The target is adenine phosphoribosyltransferase from the Candida/Lodderomyces clade.

Target sequence: MTDKVKEISELAKELKTHLKQFPNFPQEGILFEDFLPIFADPSLFNKLITAFKLHIGDKKIDYVIGLESRGFLFGPTLALALNAGFVPVRKPGKLPGPVYSVEFQKEYGSDKFELQQDVIPKGARVLIVDDILATGGSAYGAGELALKANAEIVEFLFVMELDFLKGRDKLHAPVFTLFGGQEEKFTN

Starting binder sequence: GKVKVFLEDVTEENLRKVLERARRKRAKRIVIYTFVNDEEARKLLRRFRRLAKKYGIEVRTVVFGLSQ

Predicted structure:
């Protein structure tokens, strides 16, 4: 247990060092934080999946639910690594057949997500994943959809968390994130 | 002080609300975190920075890439 936690922490530290920041791109006053290096480099991508797999351990997972569209970046790969299925949560009008639907709150306003009915069996054990936990609204919406399907939400998983937004506080199950957000560093 | 806000949508109305909040709090800096980086959003952010500067407020924006 201690060695596993230490290994996850060291993987997370390494992965965080590969995020690239581009100050004043594409224009003055914007700091662009680029996540592509983690996914474009197969060694780094494998380390990301390994860290999540180590964290989950021997827990039984039937499905990984990924949020459109950033959860699609690694959700299917994680599902395969866990011998689980992948099921997307999408914006309205993109999923065929009957759907569950939910409205979730944003900083300003609201939006909607959908999940196909009859894909996730009642009692199935699921993970809900996305790349960044911000306000927690979209993740909360995905959690509501999983509950409408009568699934058991084992955990929410994210690569990065913007801690100051406290988005984890509203979520239905434990939350695991690899690392927090970086302190903004602007030239000048 | 500063005001930090995450904007799922970068719109004129949302930016106005951010400015109003910053002015009420007498903030000297606004930091906007967002996934949005389309041309219309960039145009609005440029105008917003100029407007906020008139009130002595510096605006910085953090955009997370590959987010849509």
């Amino acid at each position: 247990m201690t060695d596993k936690v230490k290994e996850i922490s060291e993987l997370a530290k390494e992965l965080k060092t590969h995020l690239k920041q581009f100050p004043n791109f594409p224009q003055e006053g914007i700091l662009f934080e680029d996540f592509l290096p983690i996914f474009a480099d197969p060694s780094l991508f494998n380390k990301l999946i390994t860290a999540f797999k180590l964290h989950i351990g021997d827990k039984k997972i039937d499905y990984v639910i990924g949020l459109e569209s950033r959860g699609f970046l690694f959700g299917p790969t994680l599902a395969l690594a866990l011998n689980a299925g992948f099921v997307p949560v999408r914006k309205p009008g993109k999923l065929p057949g009957p759907v569950y639907s939910v409205e979730f709150q944003k900083e300003y306003g609201s939006d909607k997500f959908e999940l196909q009915q009859d894909v996730i069996p009642k009692g199935a054990r699921v993970l809900i994943v996305d790349d960044i936990l911000a306000t927690g609204g979209s993740a909360y919406g995905a959690g509501e959809l999983a509950l409408k399907a009568n699934a058991e939400i084992v955990e929410f998983l994210f690569v990065m968390e913007l801690d100051f937004l406290k988005g984890r506080d509203k979520l239905h199950a434990p939350v695991f994130t690899l690392f927090g957000g970086q302190e903004e560093k602007f030239t000048n | 002080g500063k005001v930090k806000v995450f904007l799922e949508d970068v719109t004129e109305e949302n930016l106005r609300k951010v400015l109003e909040r910053a002015r009420r709090k007498r903030a000297k800096r606004i930091v906007i975190y967002t996934f949005v980086n389309d041309e219309e959003a960039r145009k609005l952010l440029r105008r917003f920075r100029r407007l906020a500067k008139k009130y002595g407020i510096e605006v910085r924006t953090v955009v997370f890439g590959l987010s849509q």

Every structure here, and every verdict on whether a change helps, harms or preserves binding, is computed rather than measured.

The first variant makes the substitution K4R in the binder's first strand, where the lysine rests against target F164. The change is predicted to be advantageous, and the variant becomes the working design. Arginine lies against the same ring, while binder V62 picks up a contact with target F186. The flat, charged end of arginine may suit an aromatic neighbour better than the small amino group of lysine does.

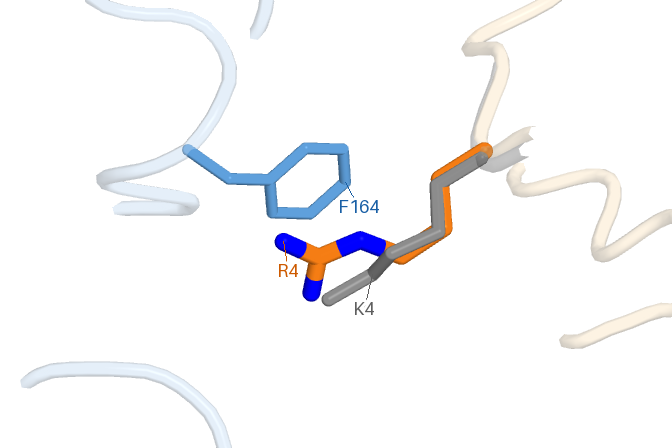
K4R beside target F164, with the old side chain in gray, the new one in orange and the target in blue. Only one of the repeated predictions is pictured each time, with dashes for its possible hydrogen bonds; the text follows the consensus of the predictions, so the two can differ.

Next come G65N and L66F. Binder G65 ends the third strand, making backbone hydrogen bonds with target E33 and F35, and L66 follows it, touching target F35, L36 and L73. Together they are predicted to be damaging, so neither is kept. F66 trades target L36 for F39, while N65 meets target F32 but lacks the backbone bond to F35. Binder S67 also loses its hydrogen bonds to target D34, suggesting that the pair unsettles the end of the strand.

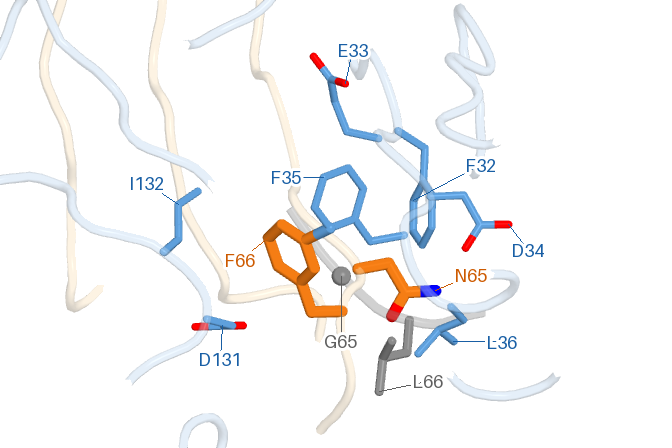
G65N and L66F near target F32, E33, D34, F35 and L36.

Another variant combines F6Y, R42W and R46H. In the first strand, F6 sits among target A134, T135, L162 and L165. In the second helix, R42 touches target P26 and Q27, and R46 hydrogen-bonds to that same Q27. The prediction is that this set is severely damaging, and it is dropped. Y6 no longer reaches L162, W42 stops packing against Q27, and H46 loses the hydrogen bond. A hydroxyl may be unwelcome among the leucines, but the helix substitutions could equally be responsible.

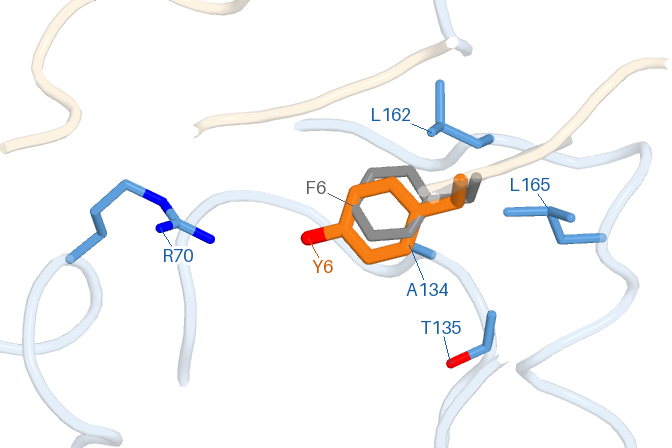
F6Y among target A134, T135, L162 and L165.

L66F returns, now with F35K. The binder's F35 is a loop residue lying against target R70 and I132, while L66 touches target F35, L36 and L73. This pairing is predicted to be advantageous, and both substitutions enter the working design. K35 keeps the old neighbours and adds salt bridges to target D130 and D131. F66 retains the leucine's contacts and extends to target F39 and R70, and the backbone of binder F64 gains a hydrogen bond to that arginine. Charge pairing and fuller hydrophobic packing could both contribute.

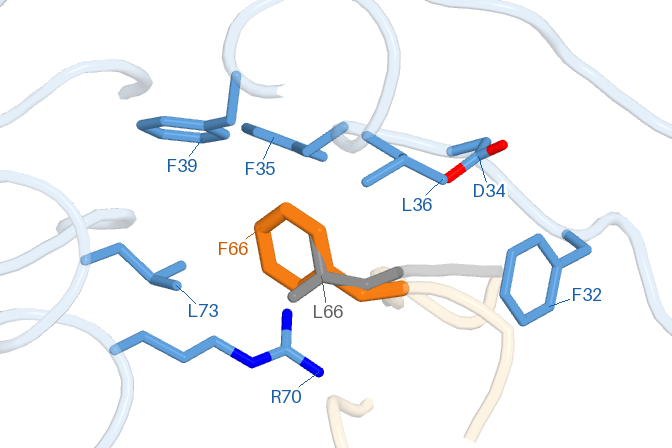
L66F with target F35, L36, F39, R70 and L73.

R42Y, on its own, replaces the helix arginine that leans on target P26 and Q27. It is predicted to be damaging, and the working design stays as it is. The tyrosine keeps P26 and the backbone hydrogen bond to Q27, but its packing moves from Q27 to I30. Farther off, binder V5 and E8 lose contacts with target E107, and binder F6 with target T135, so the cost may come from a shift in how the binder sits.

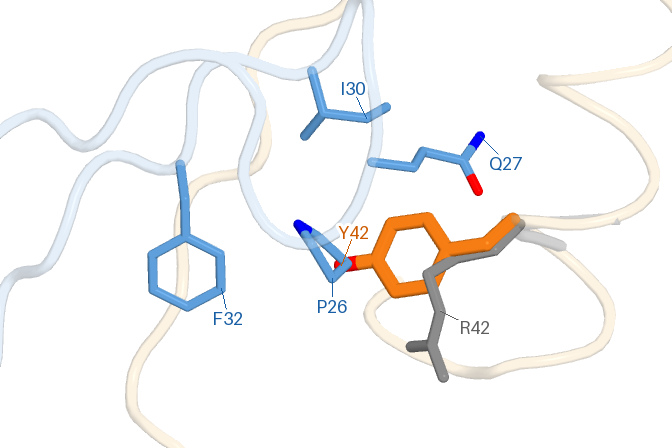
R42Y near target P26, Q27, I30 and F32.

In the first helix, K17S shortens a lysine that lies against target Y108. The substitution is predicted to be highly damaging and is discarded. Serine makes no lasting contact with the target, and binder V5, L7 and E8 lose their packing against target E107, Y108 and K106, respectively. The lysine seems to help hold this whole part of the binder against the target loop.

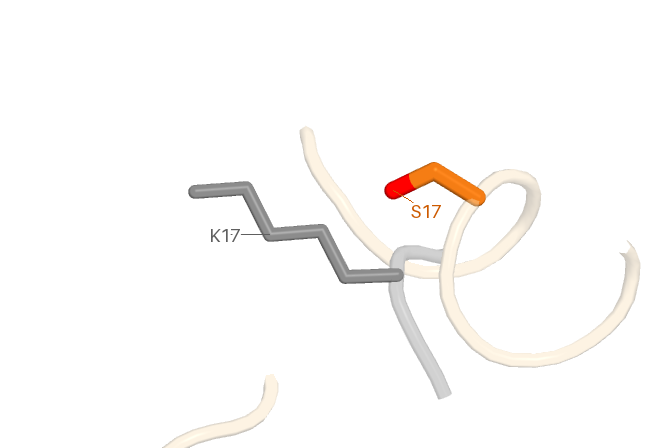
K17S, with the old binder laid onto the new pose and no target residue near enough to draw.

R42Y is then tried alongside R47E and V63I. Binder R42 touches target P26 and Q27, while R47, in the same helix, has no regular partner on the target. V63, in the third strand, packs against target I30 and F32 and pairs its backbone with L31 and E33. The trio is predicted to be advantageous, and all three are carried forward. Y42 holds P26 and the backbone bond to Q27, E47 stays off the interface, and I63 keeps the valine's partners. Since R42Y alone fares worse, the gain probably depends on one or both companions, perhaps through snugger packing by isoleucine or less crowding of positive charge on the helix.

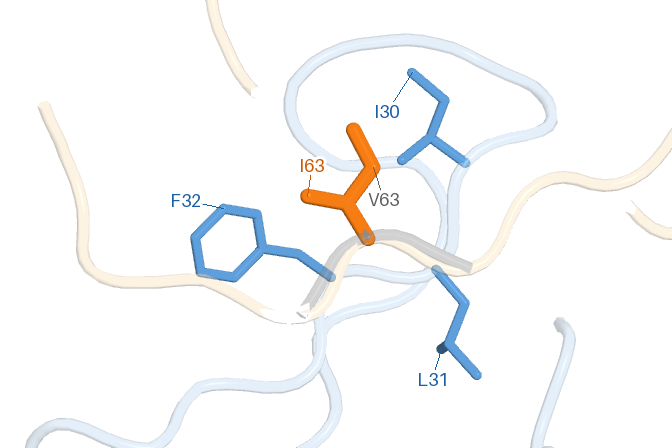
V63I against target I30, L31 and F32.

G65N and S67G alter the binder's tail, where G65 pairs with the backbone of target E33 and F35, and S67 only grazes target F32. These are predicted to be tolerated, with no clear gain, and are not adopted. N65 preserves both backbone bonds, touches target F32 and L36, and hydrogen-bonds to D34. Losses elsewhere, including the salt bridge from binder K35 to target D130, may offset those additions.

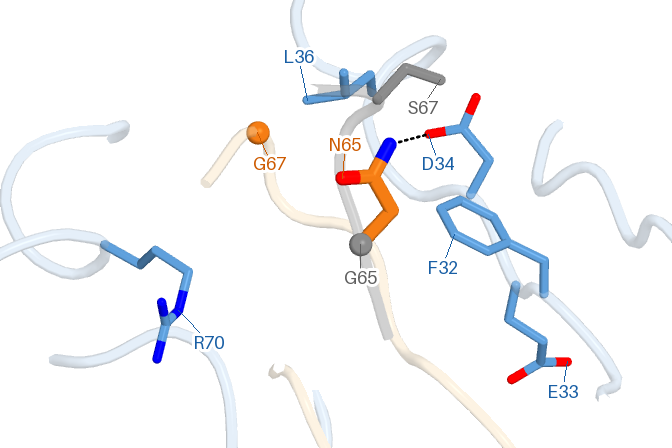
G65N and S67G near target F32, E33, D34 and L36.

The following variant carries D9E and R60M. Loop residue D9 forms a salt bridge with target K106, and R60, in the third strand, rests on target F186 and hydrogen-bonds to N188. The predicted effect is damaging, so the pair is set aside. E9 keeps the bridge but comes close to the like charge of target D111. M60 touches target L31 and F186 without bonding to N188. Either the repulsion or the missing hydrogen bond could account for the decline.

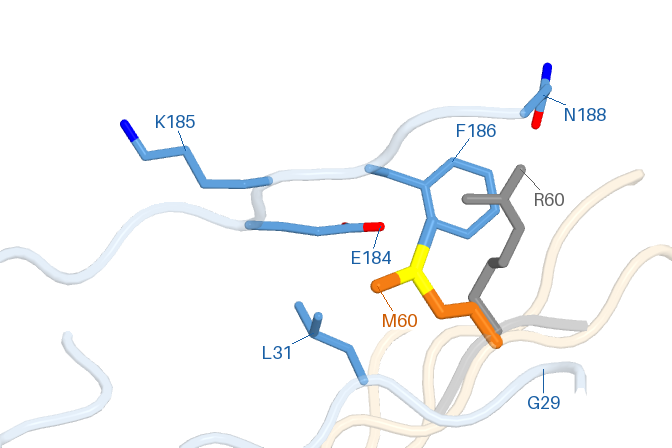
R60M with target L31, E184, F186 and N188.

N14K, R60H and F64Q arrive together. N14, in the first helix, touches target Y108, and R60 engages target F186 and N188. F64, in the third strand, nestles among target E33, F35, I132, M160 and L162. This combination is predicted to be strongly damaging and goes no further. K14 puts a positive charge near target K106, H60 loses N188, and Q64 gives up E33 and M160. A polar amide is probably a poor filler for this largely hydrophobic site, though the three effects cannot be separated.

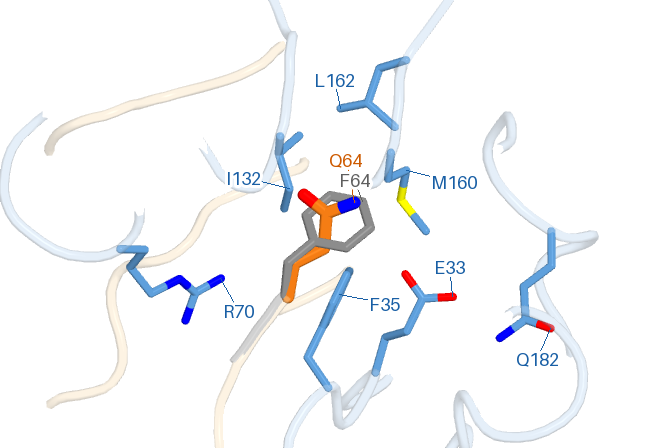
F64Q among target E33, F35, I132, M160 and L162.

Two loop positions change in E8H with S67Q. Binder E8 lies along target K106 and hydrogen-bonds to T135 and the backbone of E107, whereas S67 merely brushes target F32. The variant is predicted to be damaging and is left behind. H8 stays against K106 but makes neither hydrogen bond, Q67 scarcely reaches target D34, and binder G65 loses its backbone bond to target F35. The missing polar links are a plausible cause.

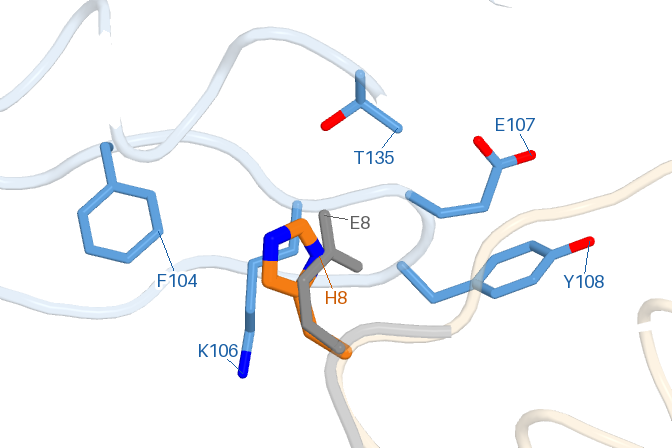
E8H beside target K106, E107, Y108 and T135.

Next, D9V, Y33W and N37D are combined. D9 has its salt bridge to target K106. Y33, in the second strand, touches target F164 and E184 and hydrogen-bonds to the latter, while loop residue N37 has only a glancing contact with target F32. Predicted to be very damaging, the set is rejected. V9 loses the bridge, W33 keeps F164 but exchanges E184 for L162, and D37 hardly meets target R70. Binder E8 also sheds its hydrogen bonds, so the added hydrophobic surface apparently cannot make up for the polar interactions it displaces.

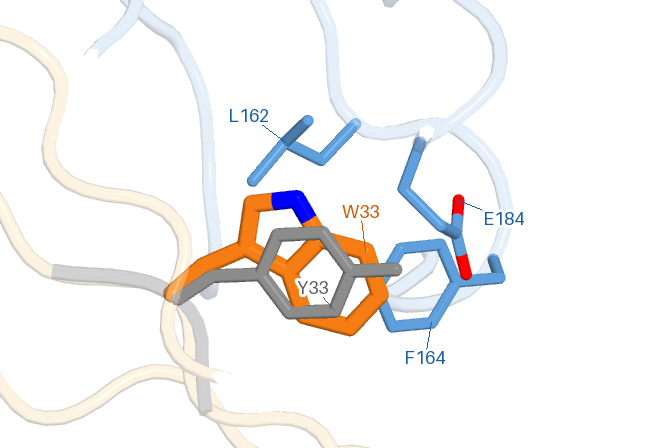
Y33W with target L162, F164 and E184.

L45F and I63F each introduce an aromatic ring. L45, in the second helix, lightly touches target Q27 and I30, and I63 fits against target I30 and F32. The pair is predicted to be severely damaging, and both old residues stay. F45 remains at the margin of the interface, while F63 keeps its backbone bonds and its contact with F32 but loses I30. There may be too little room for two rings here, or the strand may prefer a beta-branched residue such as valine or isoleucine.

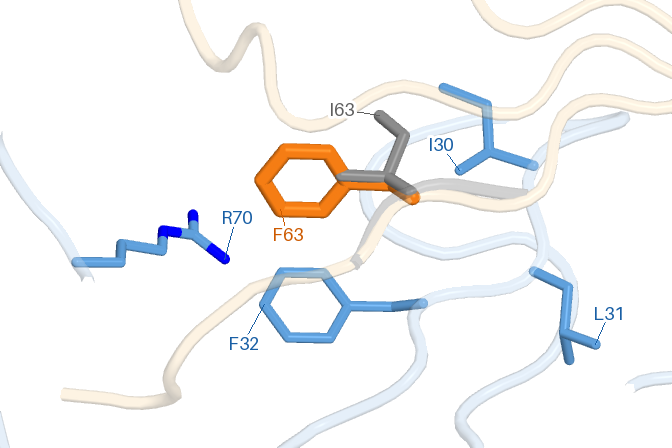
I63F near target I30, L31, F32 and R70.

R21V replaces a first-helix arginine that forms a salt bridge with target E107. The substitution is predicted to be tolerated, leaving binding about the same, and the working design keeps R21. Valine only skims target Y108, and the other contacts are undisturbed. The bridge appears dispensable, as can happen when water satisfies two charges nearly as well as they satisfy each other.

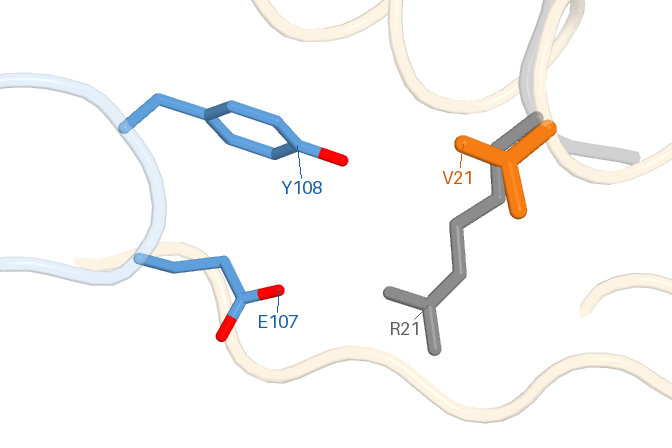
R21V beside target E107 and Y108.

A further variant brings together R49N, G65N and F66Y. R49, in the second helix, touches target E28 and G29 and forms a salt bridge with E28. G65 pairs with the target backbone, and F66 lies among target F35, L36, F39, R70 and L73. The result is predicted to be damaging and is not carried forward. N65 and Y66 keep those contacts, adding a touch on target F32 and a hydrogen bond to target D131, respectively, but N49 all but lets go of E28. That lost bridge is one candidate explanation, and the cost of burying the tyrosine's hydroxyl is another.

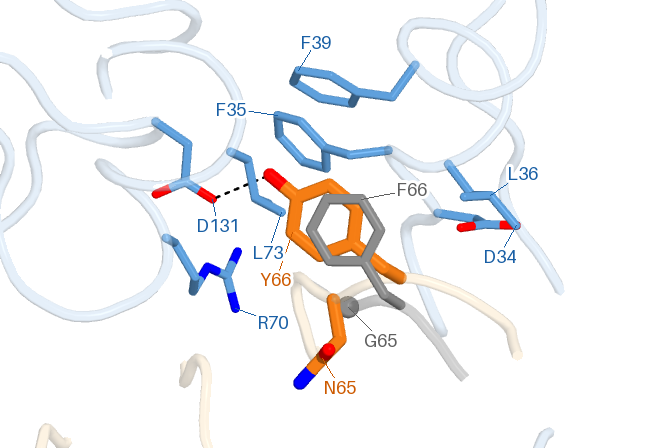
F66Y and G65N with target F35, L36, F39, R70, L73 and D131.

F6L is paired with Y42F. Binder F6 contacts target A134, T135, L162 and L165, while Y42 rests on target P26 and has a backbone hydrogen bond to Q27. The two are predicted to be damaging, and neither is retained. F42 reproduces the tyrosine's contacts, but L6 falls short of L162. Tyrosine at position 6 also loses that contact, which hints that phenylalanine fits best, although neither replacement is tested alone.

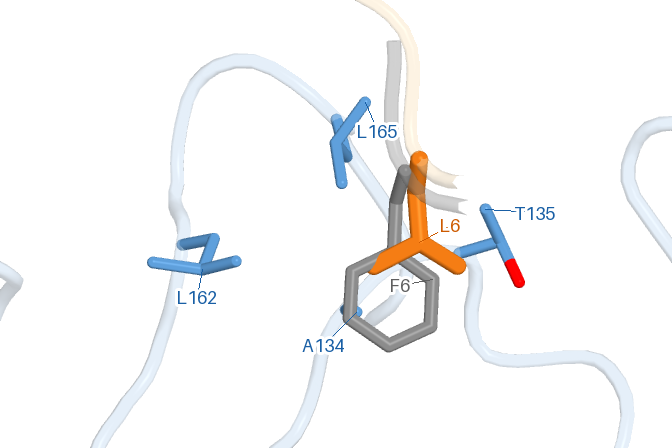
F6L among target A134, T135, L162 and L165.

K17M swaps the lysine against target Y108 for an uncharged side chain of similar length. It is predicted to be highly damaging, so the lysine stays. Methionine still touches Y108, yet binder V5 loses target E107, and binder E8 loses its hydrogen bonds to target E107 and T135. Taken with K17S, this suggests that the lysine's charged tip matters beyond simple packing, though its contacts do not show why.

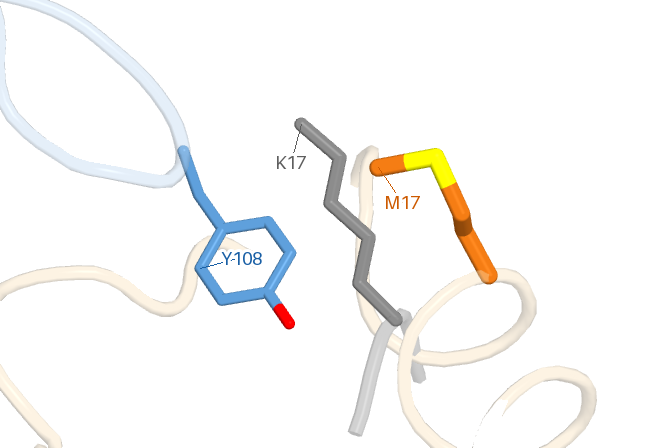
K17M beside target Y108.

The best design overall carries K4R, F35K, R42Y, R47E, V63I and L66F. It is predicted to bind far better than the starting design, and its interface is modelled with confidence.

Final binder sequence: GKVRVFLEDVTEENLRKVLERARRKRAKRIVIYTKVNDEEAYKLLREFRRLAKKYGIEVRTVIFGFSQ

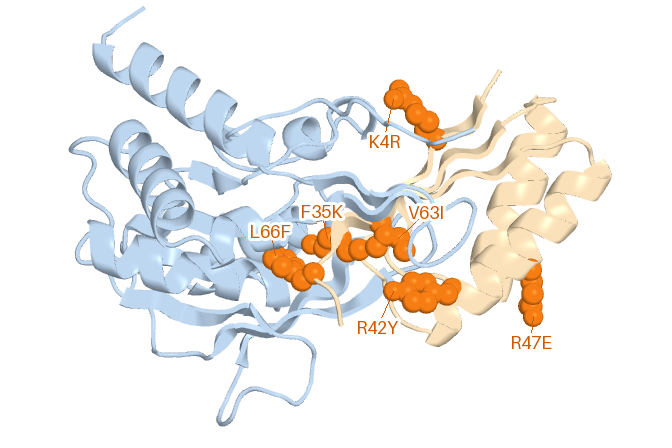
The whole final complex, with the target in pale blue, the binder in pale orange and the side chains that differ from the start as orange spheres.

For this target, the predictions favor a binder strand that pairs its backbone, at positions 61, 63 and 65, with target G29, L31, E33 and F35. Well-fitted hydrophobic side chains accompany it: isoleucine at 63 against target I30 and F32, phenylalanine at 64 among target I132, M160 and L162, and phenylalanine at 66 reaching target F39 and L73. From the first strand, phenylalanine at 6 covers target L162 and L165, and arginine at 4 is preferred to lysine beside target F164.

Around that core, the favored polar residues have specific partners. Binder K35 pairs with target D130 and D131, binder E8 with target T135 and the E107 backbone, and binder D9 with target K106. Binder Y33, R49 and R60 meet target E184, E28 and N188, respectively. Most of these preferences come from combined substitutions and remain tentative. Single substitutions give clearer evidence that position 17 needs its lysine beside target Y108, while the salt bridge at 21 can be spared.

The predictions argue against removing the charge at 17, and they disfavor variants that put polar groups at 6 or 64, add rings at both 45 and 63, or trade established hydrogen bonds for extra hydrophobic contact.